Interviewer: An arginine on a strand, near tyrosines and a leucine, marks this site on bacterial small ribosomal subunit protein bS6. The binder is an antibody Fv.

The target sequence: MLPIMMRQYELMVVFRPDFDTKQRDEALRKLIGSVKVIEVTDLGKKRLAYPIAKHEEGIYVLAKLEGEALKVGDIEKQARLVPDVIRYLLTATK

The starting design: VH: QVQLVQSGAEVKKPGSSVKVSCRASGGDFDSNFISWVRQAPGQGLEWMGGIDLDSGKAHYAQKFQGRVTITADASTSTAYMELSSLRSEDTAVYYCARSLAPGFAPDVPYAGYLDYWGQGTLVTVSS VL: AIRMTQSPSSVSASVGDRVTITCRASQSIIFLLAWYQQKPGKAPKLLIYSASKLQSGVPSRFSGSGSGTDFTLTISSLQPEDFATYYCQQYDSPDGTFGPGTKVDIK

In silico complex, binder last:
């Protein structure tokens, strides 16, 4: 049995601007599955450099995560099921 | 450790095309996205576009739309960048680099930041 | 498109000096900024991501700060191997726009 590699990640998620905190938390959980959430920071609403899905603003949320390996492709699959997420950026930190 | 190895230098005539390859090896779980960046002699860095090696989806900088085609072969972990209708101002070193933090819903991949770089491929366009 | 500027365009400094390089974005990019070092004839090397996070294997004399539109790369004690050109890059948009670069020459 190979040892499980636990990694830390920062996931930036951009939500449609009319999404409340409860809706954002539910959508975040769908994106990441059972991965542990260390911290969630609401960075606020920000004008987008270009419109995404006809939105000119989005709510930026930074989630610090810990778990097994995450890939952009896995997040992309889940994001197709959560259309209210208009952007995400995944960064491994450790 | 991720390693990117590019094809060798090329000399091309104006009006022709060039195709540069970039083979990725030693991958990790963080990203399979490859960006292309060029640098003309004595000039700065210019992002051209990128591709997700797994999905084959590409995104191009507006400046290069219509002249650049970026493709991938997932079975060999290789990205390709083809630049057509070459001009003398396309003389540059062309780098591939692994992108981290790419992602969009819907399907627009981002450059992200570039943690591992290929060695560069000099393309010289002269008559 | 997000435009990036850097200052100074070049600087001459002595070994041991503190060197500060600034980068400005045409609109807020929050903290989605990276710094790269490039030596002549070599590919760029990532130093800093997320404005202030040090890439693995990068010496601790390099640090980054800033958010919004204004960002700084600091080399706390310049070493002979730090002779290079330094680029910032924003990644808040799909296009990873680079700054024009700052050349650091050692006197």

How should I read the results?

Designer: Every structure and effect here comes from a computed prediction, with nothing measured. Numbering runs sequentially along each chain, not by an antibody scheme. I call binder residues heavy or light; the others, like that arginine, R87, are the target's.

Interviewer: Does heavy F104I with light S93E leave affinity intact?

Designer: No, predicted affinity drops. Heavy F104 originally grazes I86, R87 and Y88, while light S93 rests against Y50. The variant cannot be placed reliably, and neither replacement can be singled out.

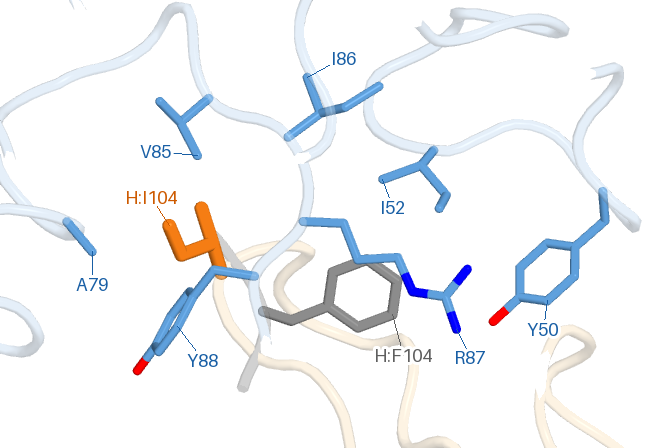
Heavy F104I near target I86, R87 and Y88, with the old side chain gray, the new one orange and target residues blue. Dashes in these pictures mark polar contacts in a single prediction; a bond that most other predictions lack is treated as absent in the text.

Interviewer: Is heavy G103E harmful or helpful to the complex?

Designer: Harmful, in the prediction. The glycine skims R87 and Y88. The loop may need its flexibility or small size, but the glutamate variant has no dependable pose to confirm that.

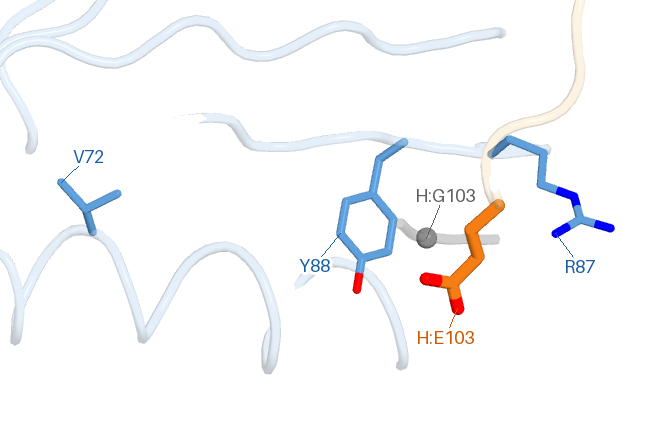
Heavy G103E with target V72, R87 and Y88.

Interviewer: Does heavy A101V with heavy F104I give better affinity than the start?

Designer: No, poorer predicted affinity. Heavy A101 sits against L89, where a branched valine might crowd. However, the new arrangement is uncertain, and losing the phenylalanine could equally be responsible.

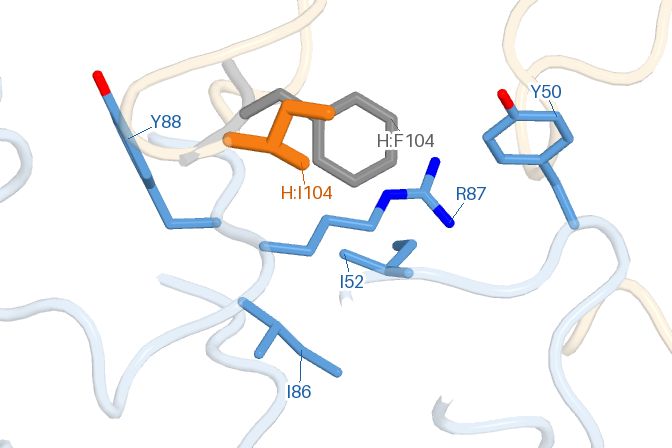
Heavy F104I with target I52, I86, R87 and Y88.

Interviewer: Predict what heavy P106R does to complex formation.

Designer: It is predicted to be favoured. Proline in this CDR-H3 position only brushes I52 and I86. Arginine lies against P83 and hydrogen-bonds to its backbone, so reach and hydrogen-bond donors probably help, although light Y49 loses contact with T91. This becomes the best design so far.

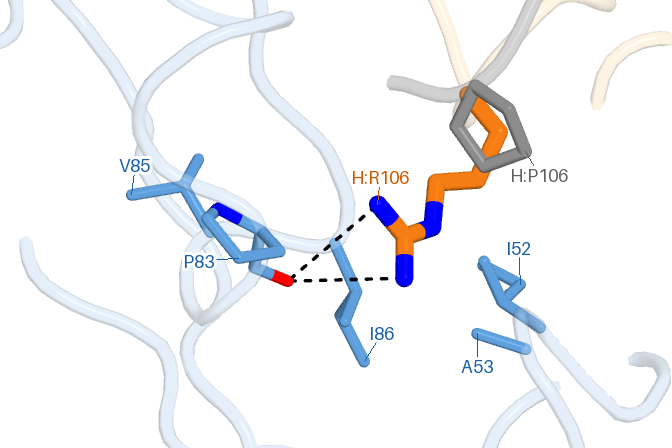
Heavy P106R with target I52, P83 and I86.

Interviewer: Does adding light I29E leave affinity intact?

Designer: No, modelled affinity falls sharply. This CDR-L1 isoleucine hardly meets K46, and the variant has no trustworthy placement, so contacts explain little. Perhaps the isoleucine supports its loop from within, where a charge would be costly.

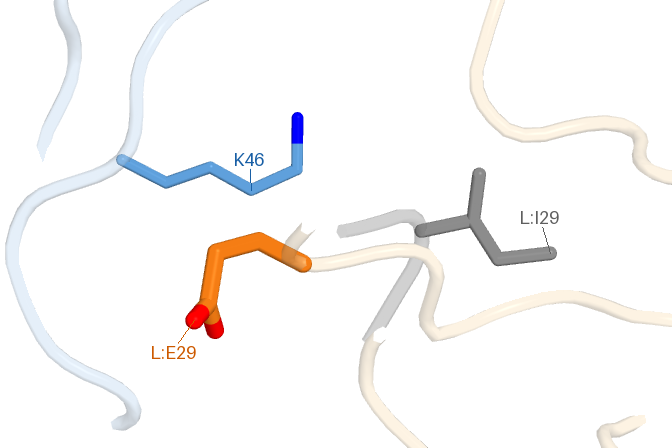
Light I29E near target K46, with the variant laid onto the earlier design's pose.

Interviewer: Are heavy S31I and heavy Y110N together harmful or helpful?

Designer: Helpful, as modelled. Heavy position 31, in CDR-H1, makes no consistent target contact before or after. In CDR-H3, a tyrosine leaning on R87 becomes a smaller asparagine against L89. Both replacements enter the best design so far, though this pairing cannot divide the credit.

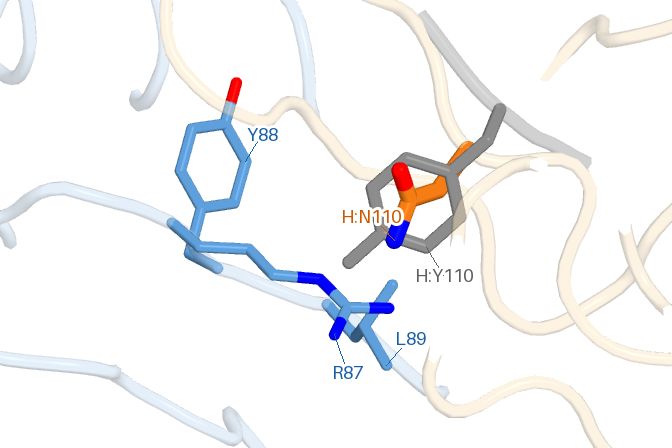
Heavy Y110N with target R87, Y88 and L89.

Interviewer: Does the reversal, heavy N110Y, improve on that design's affinity?

Designer: No, computed affinity is poorer. The side chain's contact moves from L89 back to R87. Because heavy I31 stays, this isolates a preference for asparagine, which may fit this strand better than a bulky ring.

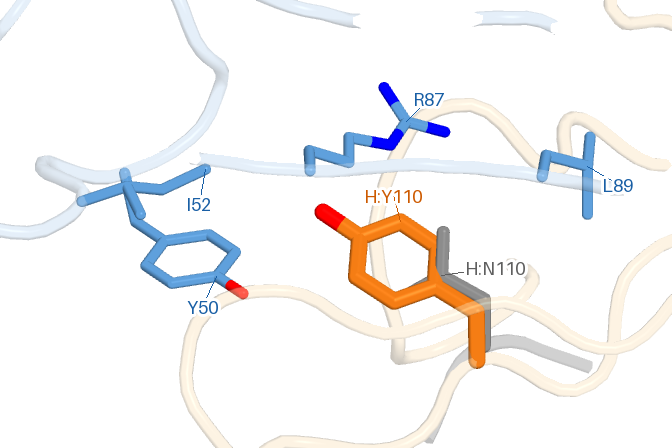
Heavy N110Y with target Y50, R87 and L89.

Interviewer: What do you predict for heavy L100V with light I30L?

Designer: Complex formation is predicted to be strongly disfavoured. Heavy L100 skims L90, T91 and A92, whereas valine settles against T91. Light position 30 keeps K46 and Y60. Elsewhere, heavy A105 loses its packing with R87, and heavy R106 with I86. CDR-H3 may shift, but either replacement could be the cause.

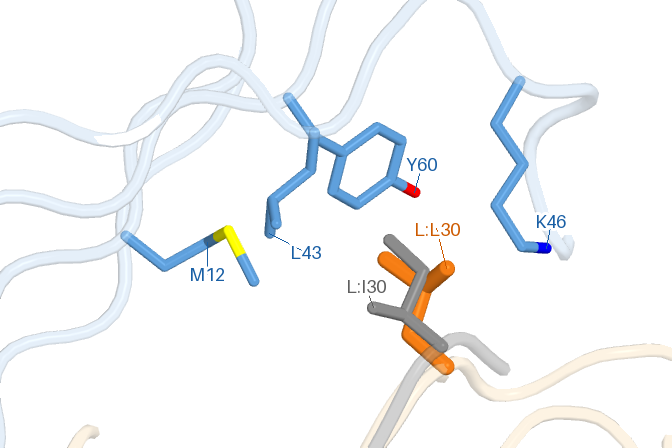
Light I30L with target L43, K46 and Y60.

Interviewer: Does heavy G112T leave affinity intact?

Designer: Predicted affinity actually increases. Glycine has no steady contact, and threonine just grazes L89. The benefit may come from shaping CDR-H3: heavy P102 now meets L90, and heavy F104 trades E76 for A79. Heavy H59 also gains Y50, and heavy K57 leaves the like-charged R80. This is now the best design so far.

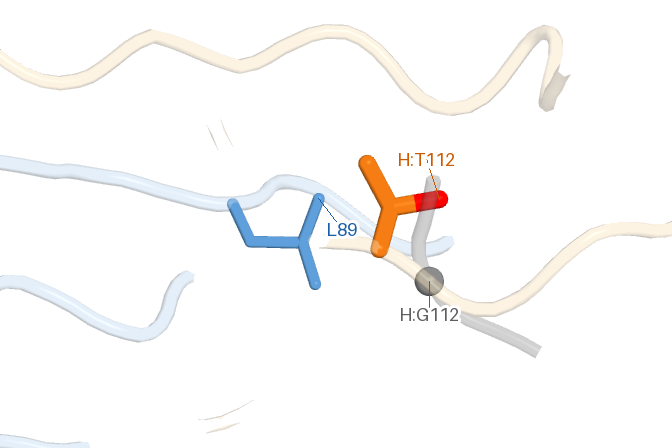
Heavy G112T with target L89.

Interviewer: Is heavy G103D harmful or helpful?

Designer: Harmful, by prediction. Where glycine brushes Y88 and L89, aspartate contacts L89 and forms a salt bridge with R87. But heavy N110 loses its hydrogen bond to R87, so the new charge may compete for an arginine that is already engaged. Both acidic replacements here could also restrict the backbone.

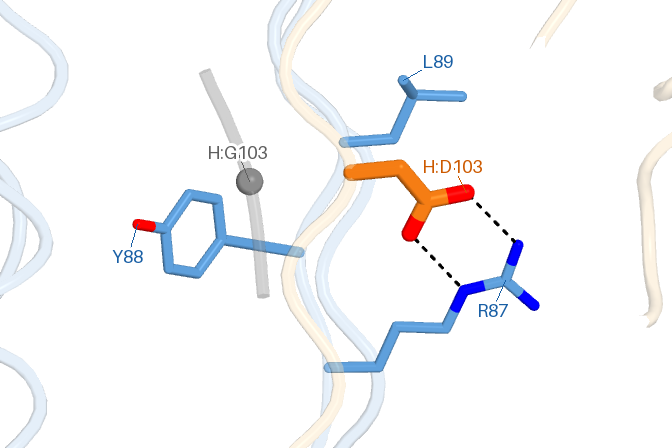
Heavy G103D with target R87, Y88 and L89.

Interviewer: Does heavy N110F give better affinity than the best design so far?

Designer: No, poorer affinity is expected. In that design, heavy N110 hydrogen-bonds to R87 and the Y88 backbone. Phenylalanine lies against R87, but its ring can make neither bond, which probably explains the loss.

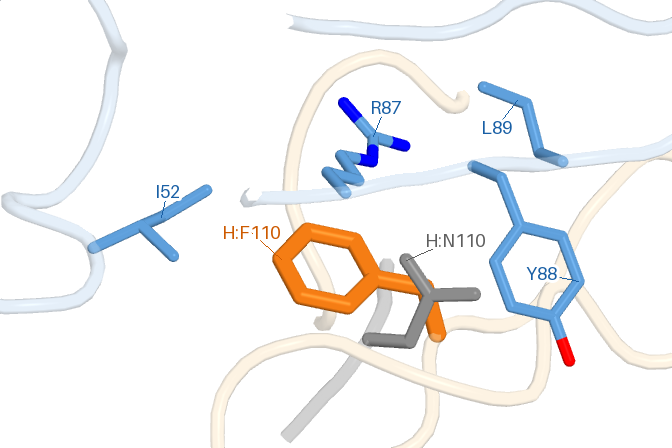
Heavy N110F with target R87, Y88 and L89.

Interviewer: Predict the effect of light D92F on complex formation.

Designer: It is predicted to be heavily disfavoured. This CDR-L3 aspartate forms salt bridges with K46 and R87 and a hydrogen bond with Y60. Phenylalanine keeps the backbone bond to R87 and touches K46, L48 and Y60, but nonpolar contact apparently cannot replace the charged network.

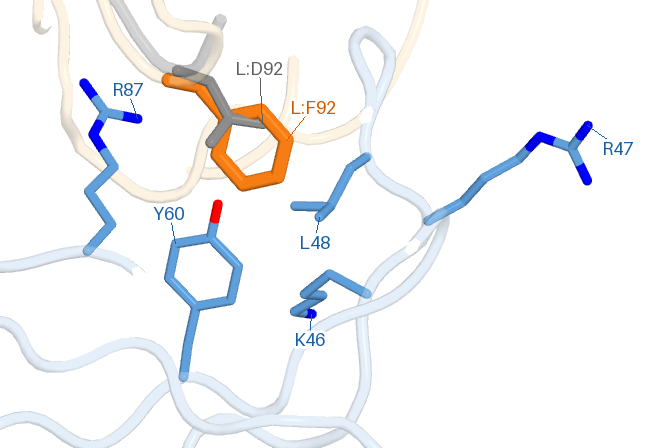
Light D92F with target K46, L48, Y60 and R87.

Interviewer: Does affinity survive heavy N110Y with light I30L?

Designer: No, computed affinity drops steeply. Tyrosine still hydrogen-bonds to R87 but loses the Y88 backbone. Leucine keeps K46 and Y60 but loses L43, and heavy P102 separates from L90. Both variants containing light I30L fare much worse, which casts suspicion on it without isolating it.

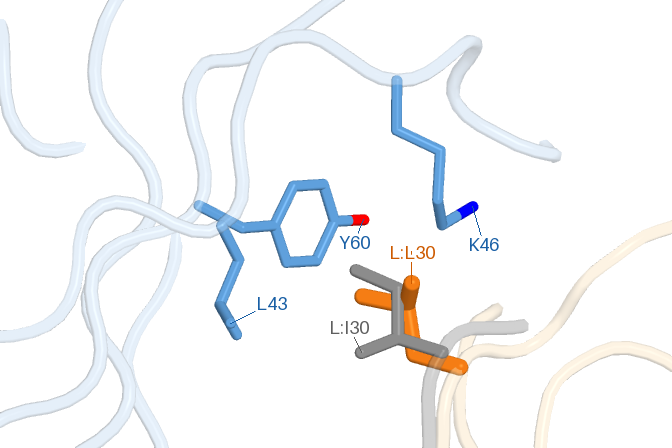
Light I30L with target L43, K46 and Y60.

Interviewer: Is light D92K harmful or helpful?

Designer: Very harmful, as modelled. Lysine finds A49 and the R47 backbone, but gives up both salt bridges and the Y60 hydrogen bond. A positive charge is probably unwelcome near K46 and R87.

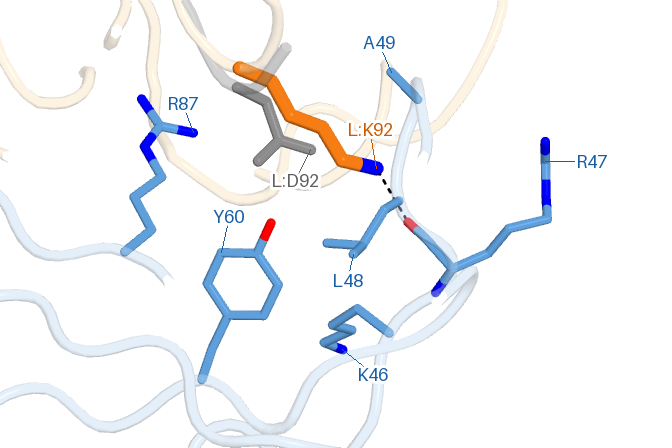
Light D92K with target K46, R47, A49 and R87.

Interviewer: Does heavy A105W beat the best design so far on affinity?

Designer: No, predicted affinity is poorer. Alanine rests on R87, and tryptophan adds L48 and I52. Meanwhile heavy F104 loses its packing with A79, and heavy R106 with A53. The large ring seems to gain contacts at its neighbours' expense.

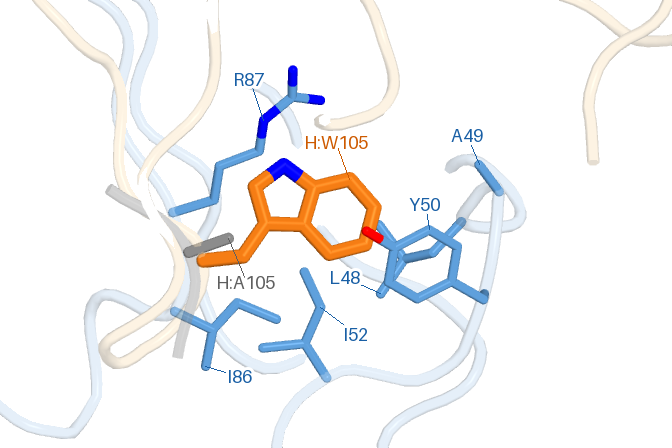
Heavy A105W with target L48, I52 and R87.

Interviewer: What is the forecast for heavy A105V with light L32F?

Designer: Complex formation is predicted to be greatly disfavoured. Valine keeps R87 and adds I52; phenylalanine keeps M12 and adds L89. Yet hydrogen bonds disappear between heavy N110 and the Y88 backbone, and between the heavy A111 backbone and R87. Added bulk at either position may displace CDR-H3.

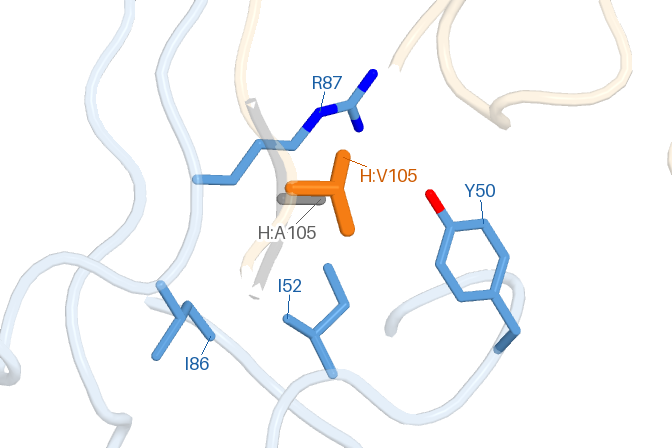
Heavy A105V with target I52, I86 and R87.

Interviewer: Does heavy D107S leave affinity intact?

Designer: No, modelled affinity drops. Aspartate only brushes A53, and serine makes no lasting contact, so direct interactions offer little explanation. Heavy P102 and heavy F104 lose their packing with L90 and A79 respectively, suggesting an effect on loop shape.

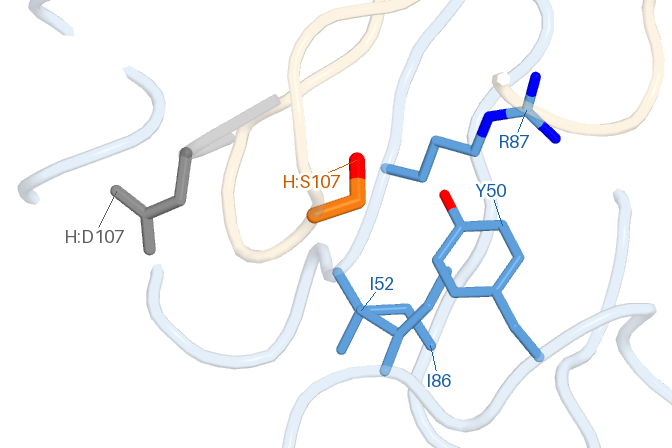
Heavy D107S near target Y50, I52 and R87, with the old binder laid onto the new pose.

Interviewer: Is light D92V harmful or helpful?

Designer: Severely harmful, in the prediction. Valine retains only the backbone bond to R87. As with phenylalanine and lysine, the salt bridges vanish and the light S28 backbone loses K46. The missing carboxylate is the likeliest common cause.

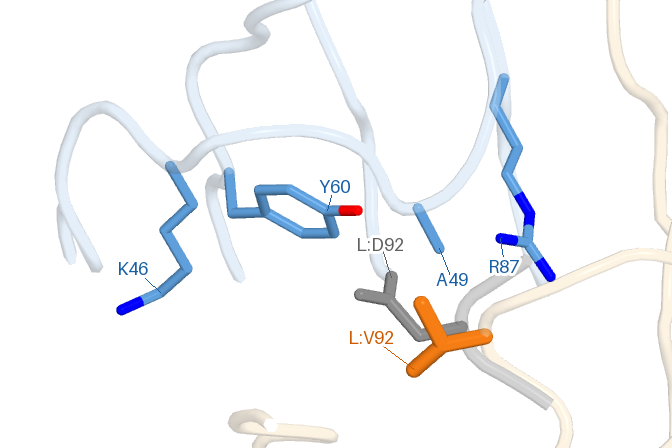
Light D92V with target K46, Y60 and R87.

Interviewer: Which design comes out best overall?

Designer: The one carrying heavy S31I, P106R, Y110N and G112T, with the light chain unchanged. Its predicted binding is far better than the starting design's, though confidence in the interface is moderate.

Its sequence: VH: QVQLVQSGAEVKKPGSSVKVSCRASGGDFDINFISWVRQAPGQGLEWMGGIDLDSGKAHYAQKFQGRVTITADASTSTAYMELSSLRSEDTAVYYCARSLAPGFARDVPNATYLDYWGQGTLVTVSS VL: AIRMTQSPSSVSASVGDRVTITCRASQSIIFLLAWYQQKPGKAPKLLIYSASKLQSGVPSRFSGSGSGTDFTLTISSLQPEDFATYYCQQYDSPDGTFGPGTKVDIK

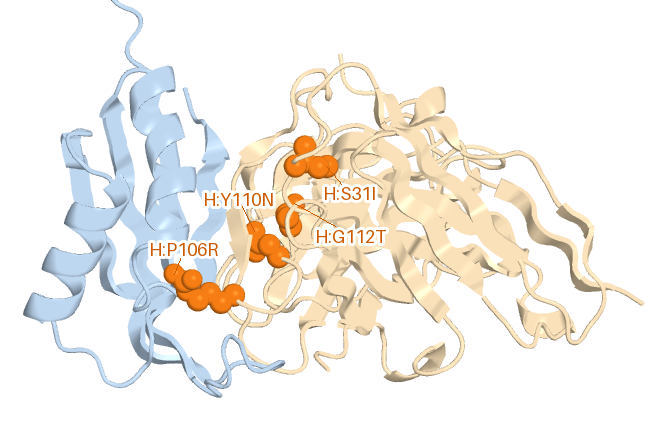
The final complex, with the target pale blue, the binder pale orange and side chains that differ from the start as orange spheres.

Interviewer: What does this target want from a binder?

Designer: The predictions favour polar partners around R87: aspartate at light 92, linking it with K46 and Y60, and asparagine at heavy 110, which also reaches the Y88 backbone. They favour arginine at heavy 106, which in the final model hydrogen-bonds to the backbones of A79, V82 and V85. Threonine at heavy 112 may support CDR-H3, where heavy P102 and heavy F104 pair backbone to backbone with L90 and Y88.

Around that core, the hydrophobic light I30, F31 and L32 cover the patch formed by M12, L43 and L62. Light K53 pairs with E10 and heavy D54 with R80, though no variant tests those bridges.

The predictions disfavour removing the carboxylate at light 92, placing acids at heavy 103 or light 29, putting aromatic rings at heavy 105 or 110, and swapping heavy D107 for serine. They favour preserving the existing hydrogen bonds and loop fit over adding bulk for extra contact.